The target was an aminoglycoside-2''-adenylyltransferase from Stackebrandtia. The site lay along a set of strands and their adjoining loops, with aromatic rings, charged side chains and a histidine-rich stretch side by side.

Target sequence: MTDATPPARSHVDLTSWYGPWDPMTPAAVRDLLAGSDVRWWIAGGHAVDAHTGTRRAHGDIDVAVARDDIPALRRRLAGWHLWEAHDGALKPLHPHHELRPDRHGLWARRDASSPWRLDLLVSAVADEHWLFKNDHGIRIPMPEAVTHHGGIPYLALEAVLLHKSRLMRDKDRRDFTTALPHLSDRARKWLATALERHRPGHEWLPTLRNGRPARPASPPNRAP

The starting design was an 88-residue minibinder that met this site with two helices: MLSASELYEIISDEIHELEKEILKEVDPKFAEEVKKFFTRALQFLYDFYTEVYDSNLSPEEKAKEMEKVKEELLEEIDKFYKKIKKKE

In silico complex, binder last:
Amino acid sequence: MTDATPPARSHVDLTSWYGPWDPMTPAAVRDLLAGSDVRWWIAGGHAVDAHTGTRRAHGDIDVAVARDDIPALRRRLAGWHLWEAHDGALKPLHPHHELRPDRHGLWARRDASSPWRLDLLVSAVADEHWLFKNDHGIRIPMPEAVTHHGGIPYLALEAVLLHKSRLMRDKDRRDFTTALPHLSDRARKWLATALERHRPGHEWLPTLRNGRPARPASPPNRAP
Amino acid sequence: MLSASELYEIISDEIHELEKEILKEVDPKFAEEVKKFFTRALQFLYDFYTEVYDSNLSPEEKAKEMEKVKEELLEEIDKFYKKIKKKE
Repeated sequence: MTDATPPARSHVDLTSWYGPWDPMTPAAVRDLLAGSDVRWWIAGGHAVDAHTGTRRAHGDIDVAVARDDIPALRRRLAGWHLWEAHDGALKPLHPHHELRPDRHGLWARRDASSPWRLDLLVSAVADEHWLFKNDHGIRIPMPEAVTHHGGIPYLALEAVLLHKSRLMRDKDRRDFTTALPHLSDRARKWLATALERHRPGHEWLPTLRNGRPARPASPPNRAP
Repeated sequence: MLSASELYEIISDEIHELEKEILKEVDPKFAEEVKKFFTRALQFLYDFYTEVYDSNLSPEEKAKEMEKVKEELLEEIDKFYKKIKKKE
């Protein structure tokens, strides 16, 4: 970046405030959790990359774990330091204490002198369905909610986009554009229905409802 | 009487809430320094509690140790806060 005008977004990096990151790769996460009784999948930007065949640098890794499997996860990560991420701050989850029901994020590192390796997202799974964190009426049957690429489980693209629709950062808008040709008709309809329920009037709805905006065709660099 | 386990949870919550309140109050340029201090304080409490939990102390003695560390940590936090305010 030789022509640096400062970006308009915040310059504060939460990662630097709580110590350094050395995030695991998806393959390393698979190896770490292999043979465990944990239901897990990769979410976030890594999942977009996997579904779309794109490659981007990532400063963290979002690993979702079914809430009921947190005890099995903690046995698998015995000796690791887990810290609850809540309201913009971190607090240790001591091995002799339980994760509170209203906590949905954990950062993991090997010990106090190690960098952070995992951003663990505690996901609701009930009645064999993945449940959207913000509205349990929005759900996907588990066999459809998780797609494997290279033996690694990833959250379904429509569910990833639903989460990104809440944030609408510049990268989330780009992810939507990149992901759109990779959504099946069923996934598009599901996402449109979910957004109409969760965020009526969302800017993505016109594109999802008819498959095409009134504007010109997709940019030349998009895959299908 | 509160157990050592109950005291740990209360003390860690109090320190965590102090961090959040101090972050709201101080100049944002000190946010990293505040978060580093509280991460060390919470890690110290974690390690201390682990040692107390694993010790052969009686339940009453374990609770007393937790009350002592609470007092020490609150004093260190107060000193840290005053140092930050002097820099502002």

All structures and changes in binding described here were computed, not measured. Each round modified the best design so far, the incumbent.

Round 1 combined D13W, L42F, Q43F and Y53N, and the predicted hold on the target became far looser. The binder's Asp13 had formed salt bridges with target Lys91 and Arg100, and its Gln43 a hydrogen bond to Arg109. Aromatic replacements suit neither job, but the variant could not be placed reliably, leaving the cause open.

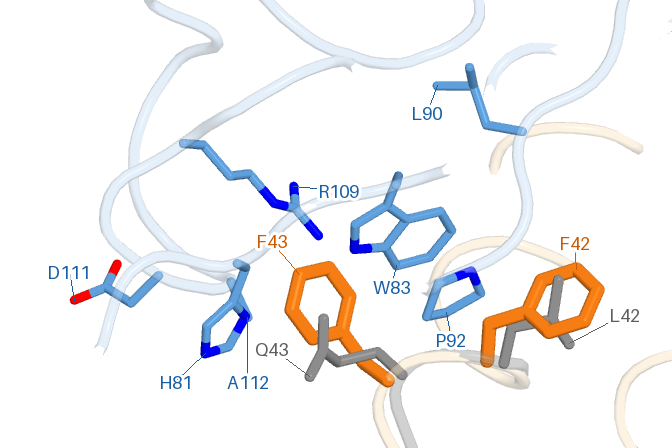
Q43F and L42F on the earlier pose near target Trp83, Pro92 and Arg109, with old side chains gray, new ones orange and target residues blue. Only one of the repeated predictions is pictured each time, with dashes for its possible hydrogen bonds; the text counts only contacts that most of the models share.

In round 2, Y8M, K35F, Y49H and Y53F made the design bind far worse in prediction. The binder's three tyrosines had lined the target loop carrying His94, His96 and His97, while its Lys35 lay against Trp17 and Tyr18. No dependable complex emerged to show which change mattered.

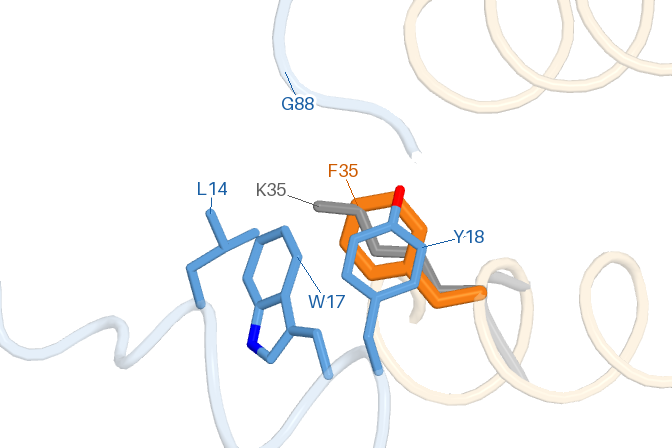
K35F overlaid on the earlier pose beside target Trp17 and Tyr18.

Round 3 brought K35F, L42E, Y46F and Y49F, and computed binding went sharply down. On the binder, Phe49 could not keep the tyrosine's hydrogen bond to target His97, and Phe46 lost touch with His81. The new Glu42 put a charge against target Trp83 and Pro92, plausibly a costly swap for leucine, though it was not tested alone.

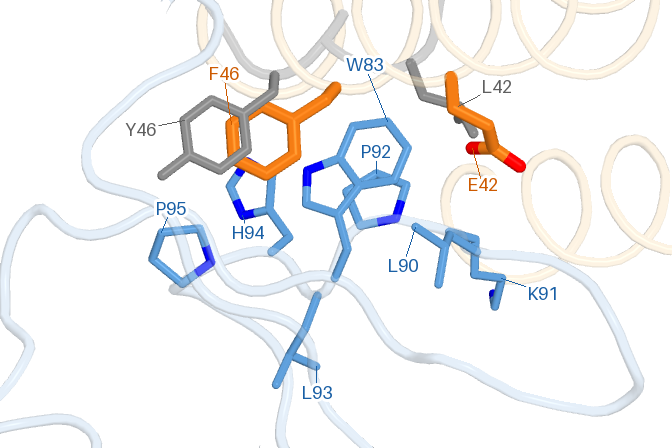
Y46F and L42E beside target Trp83, Pro92, His94 and Pro95.

Round 4, with Y8F, D13E, Q43R and Y46V, was a large predicted regression. The geometry was uncertain, but the new arginine may have been repelled by target Arg109. Valine is also much smaller than the binder's Tyr46, which had spanned target His81, Pro92, His94 and Pro95.

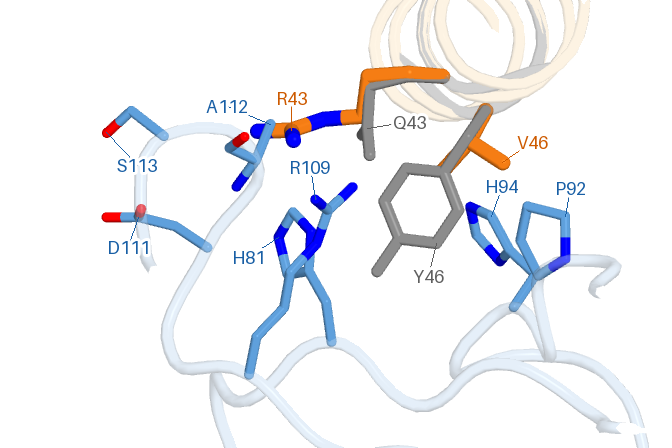
Q43R and Y46V set on the earlier pose near target His81, Pro92 and Arg109.

Round 5 tried E19D, E32K, Y46N and Y49W, and the modelled grip loosened greatly. These substitutions altered both ends of the interface, by target Trp17 and Tyr18 and along the histidine loop. Without a trustworthy structure, none could be singled out.

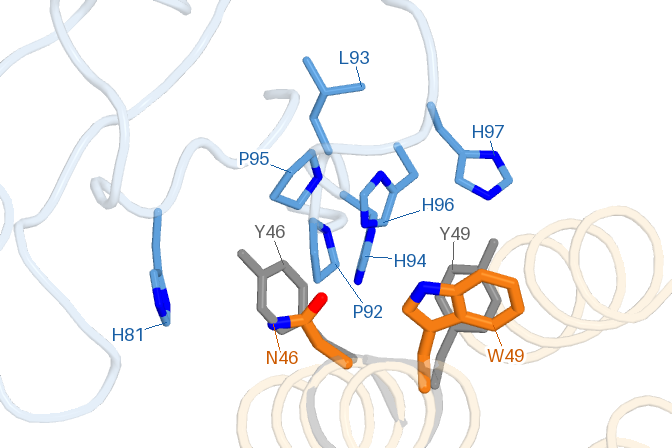
Y46N and Y49W on the earlier pose along target Pro92, His94 and His97.

In round 6, D13Y, A31N, Y46F and Y53F made for a far worse predicted binder. The set removed the charge facing target Lys91 and Arg100, along with hydroxyls near the histidine loop. Where the variant would sit was again unclear.

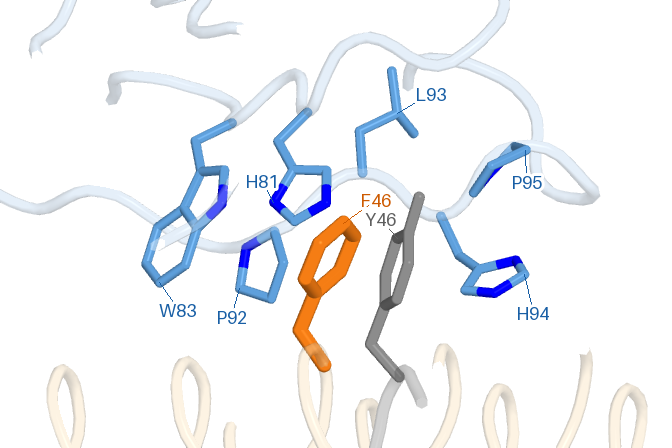
Y46F with target His81, Pro92, His94 and Pro95.

Round 7 took D13Y alone, and expected binding dropped steeply. Although no reliable placement was found, this isolated the binder's Asp13. Its salt bridges to target Lys91 and Arg100 probably anchored the first helix in a way that a bulky, neutral ring could not.

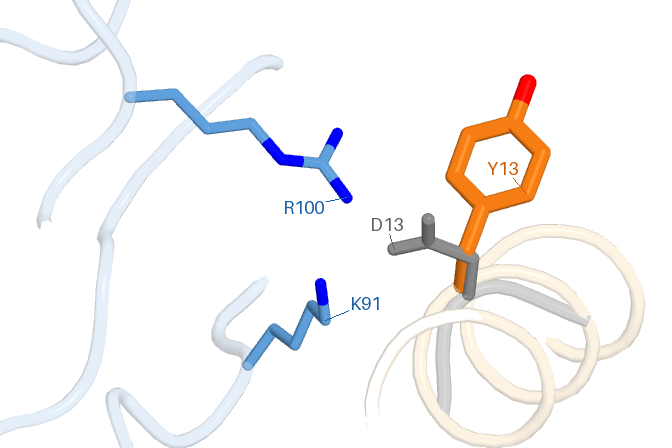
D13Y superimposed on the earlier pose, facing target Lys91 and Arg100.

Round 8's Y49N was a large step back in the prediction. The binder's Tyr49 had rested against target His94 and His97 and hydrogen-bonded to His97. Asparagine offered a hydrogen bond to His94 instead, the binder shifted, and its Lys35 left target Tyr18. A small polar group apparently could not replace the ring's reach and surface.

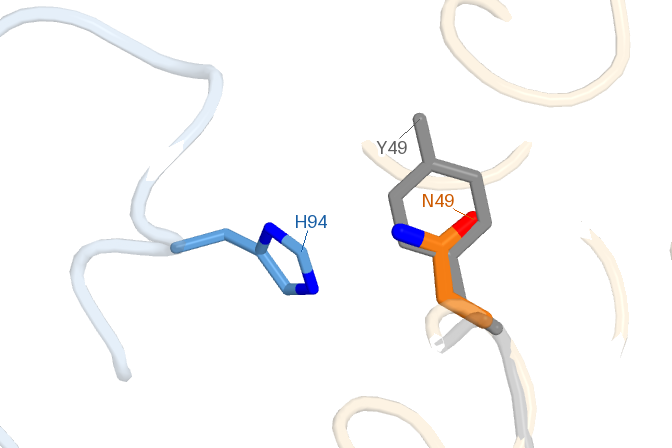
Y49N beside target His94, with the old binder overlaid on the new pose.

Round 9 introduced E19Q, and the predicted hold tightened. The binder's Glu19 had hydrogen-bonded to target Tyr18, whereas the neutral glutamine lay against Ala89. The binder also moved, bringing its Thr39, Arg40 and Phe44 against target Tyr18, Leu14 and Val12, respectively. The gain may have come from this reseating of the second helix as much as from the local contact. The variant replaced the starting design as incumbent.

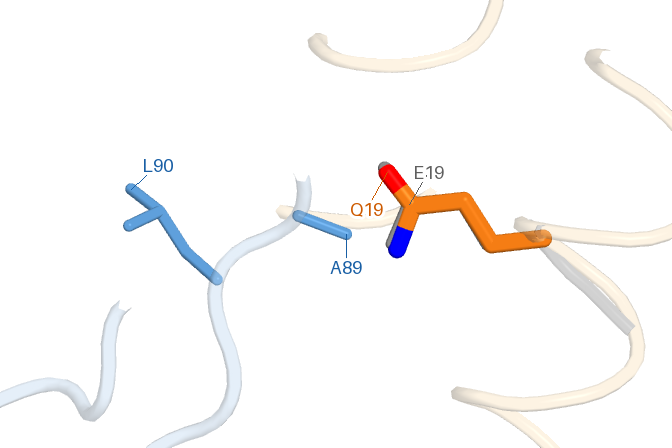
E19Q near target Ala89 and Leu90, with the old binder placed on the new pose.

In round 10, T39I made little difference to computed binding. Isoleucine kept threonine's contacts with target Tyr18 and Trp83 and added Leu90. Elsewhere, the binder's Glu9 lost its salt bridge to Arg100, and its Tyr49 moved from His97 to His96. Gains and losses may have cancelled, and the substitution was not kept.

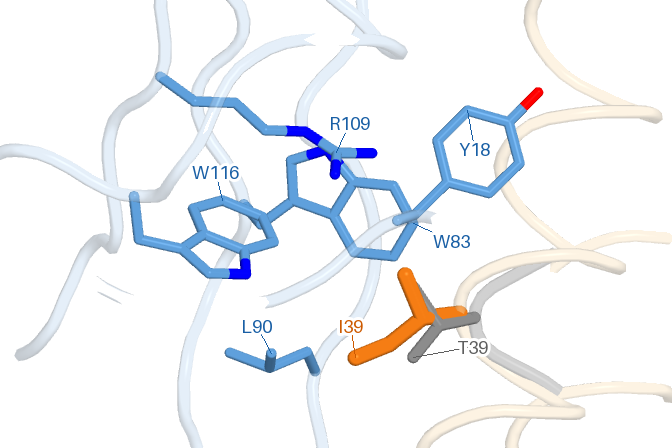
T39I among target Tyr18, Trp83 and Leu90.

Round 11 combined H16E, T39I, R40A and Y46N, and predicted binding went up. The binder's new Glu16 formed a salt bridge with target Arg103, despite sitting near the like-charged Glu84. Its Ile39 again reached target Leu90, and its Gln19 gained a hydrogen bond to that residue's backbone.

There were losses too. Ala40 gave up the arginine's hydrogen bond to the backbone of target Leu14, and Asn46 kept only target Pro92 from the tyrosine's broad footprint. The new salt bridge is a tempting explanation, since T39I alone had been neutral, but no variant isolated it. All four substitutions joined E19Q in the incumbent.

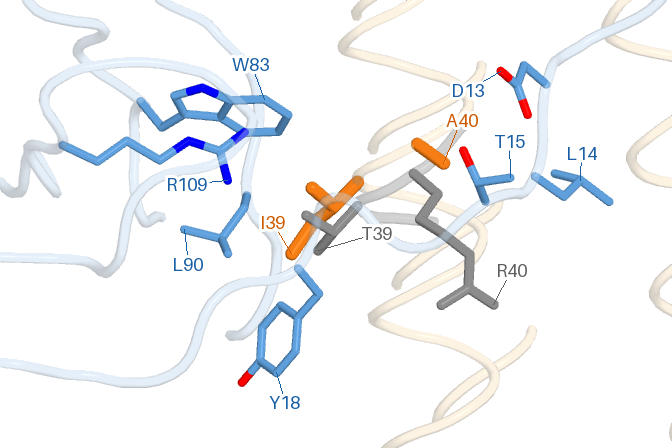
T39I and R40A with target Leu14, Tyr18, Trp83 and Leu90.

Round 12, with A41E, L42Q, Q43L and N46Q, was a major regression in modelled binding. The binder's Glu41 gained a salt bridge to target Arg9, but its Leu43 lost the hydrogen bond to Arg109 and the contact with Ala112. The pose shifted, and both the backbone hydrogen bond and the isoleucine contact to target Leu90 disappeared. An added salt bridge seemingly could not pay for all this.

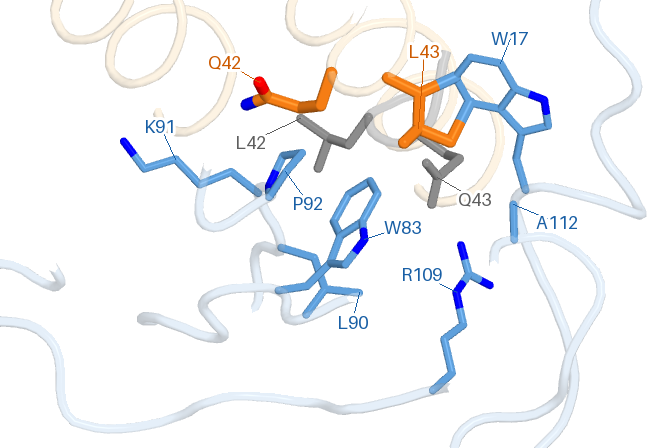
L42Q and Q43L near target Trp83, Pro92, Arg109 and Ala112.

Round 13 tested F44I, and the predicted hold was about as tight as before. The binder's side chain exchanged contact with target Arg9 for Trp17, while its Ala40 settled against Leu14. This suggests that the ring was dispensable, although the incumbent kept Phe44.

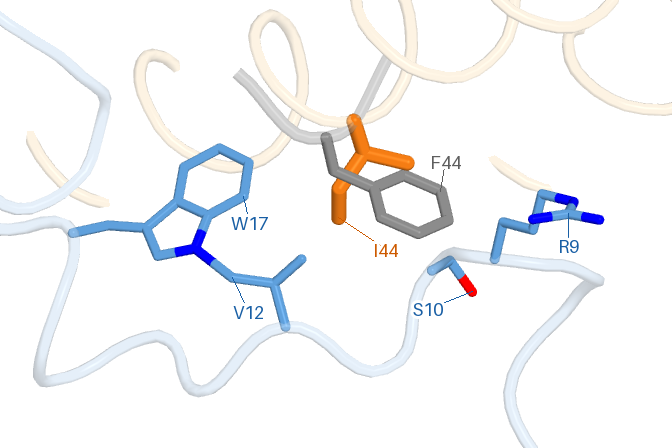
F44I with target Arg9, Val12 and Trp17.

In round 14, S12A, I39E, F44I and Y53K made expected binding far worse. The binder's Ile39 had nestled among target Tyr18, Trp83 and Leu90, a likely poor home for a carboxylate. However, its Ser12 and Tyr53 had touched target Lys91 and His96, and no credible complex was available to separate the effects.

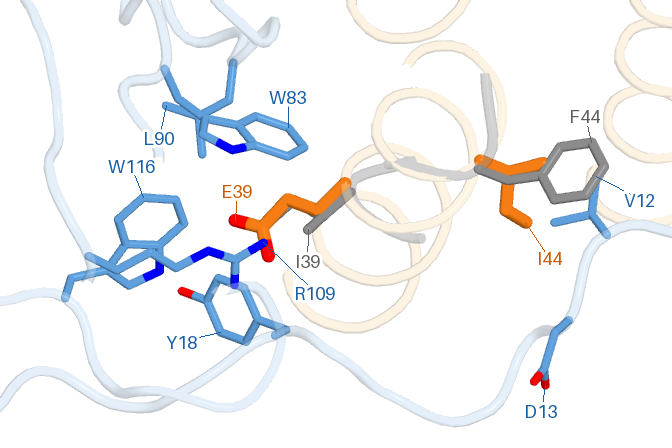
I39E and F44I mapped onto the earlier pose near target Val12, Tyr18, Trp83 and Leu90.

Round 15 applied E32K, and computed binding stayed roughly flat. The binder's Glu32 had leaned on target Tyr18, which lysine only grazed. With no salt bridge at stake, reversing the charge seemed to matter little, and the incumbent stood.

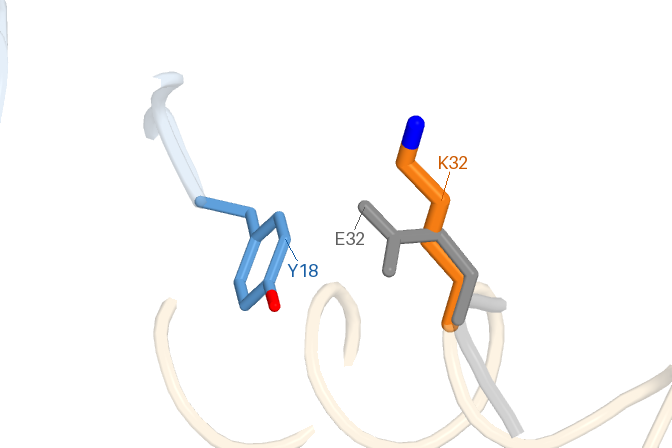
E32K beside target Tyr18.

Round 16's Y49R fell far behind the incumbent in predicted binding. Arginine merely brushed target His94 and lost the tyrosine's hold on His97. The binder's Ser5 and Tyr8 also let go of that histidine, and its Lys20 lost a salt bridge to target Asp87 while approaching the positive Arg103. As with asparagine, the likely lesson is that tyrosine helped seat the binder on this loop.

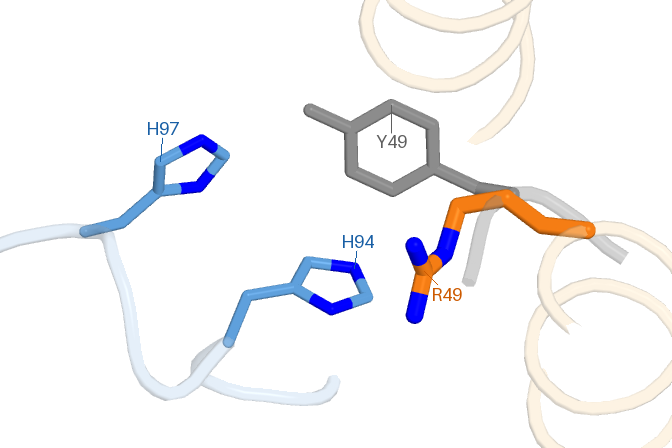
Y49R facing target His94 and His97.

The best design overall came from round 11 and carried H16E, E19Q, T39I, R40A and Y46N, with a confidently predicted interface: MLSASELYEIISDEIEELQKEILKEVDPKFAEEVKKFFIAALQFLNDFYTEVYDSNLSPEEKAKEMEKVKEELLEEIDKFYKKIKKKE

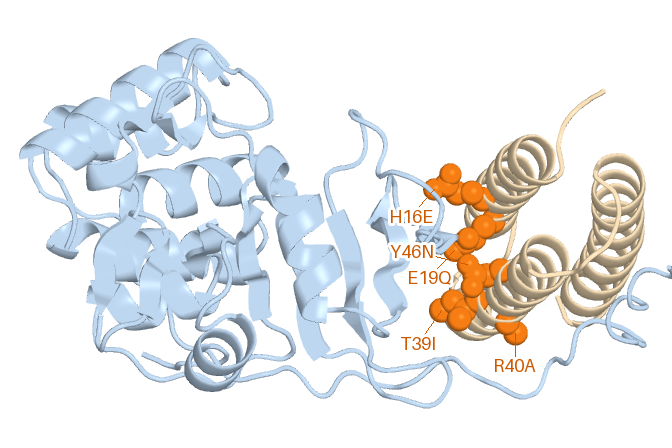
The whole final complex, with the target pale blue, the binder pale orange and side chains that differ from the start as orange spheres.

Against this target, the predictions most clearly favor two binder residues: Asp13, paired with target Lys91 and Arg100, and Tyr49, presenting a ring and a hydrogen bond to the histidine loop. They also prefer glutamine to glutamate at binder position 19, beside target Ala89 and Leu90.

With less certainty, since the evidence came from combined substitutions, they favor an acid at binder position 16 facing target Arg103, uncharged side chains at 39 and 42 over Trp83 (isoleucine or threonine, and leucine), and a glutamine at 43 to hydrogen-bond with Arg109. Binder positions 32 and 44 each tolerated a swap, and the best design managed with smaller residues at 40 and 46. The changes to avoid are aromatic rings at 13, replacement of Tyr49 and, probably, negative charge on the patch around target Trp83.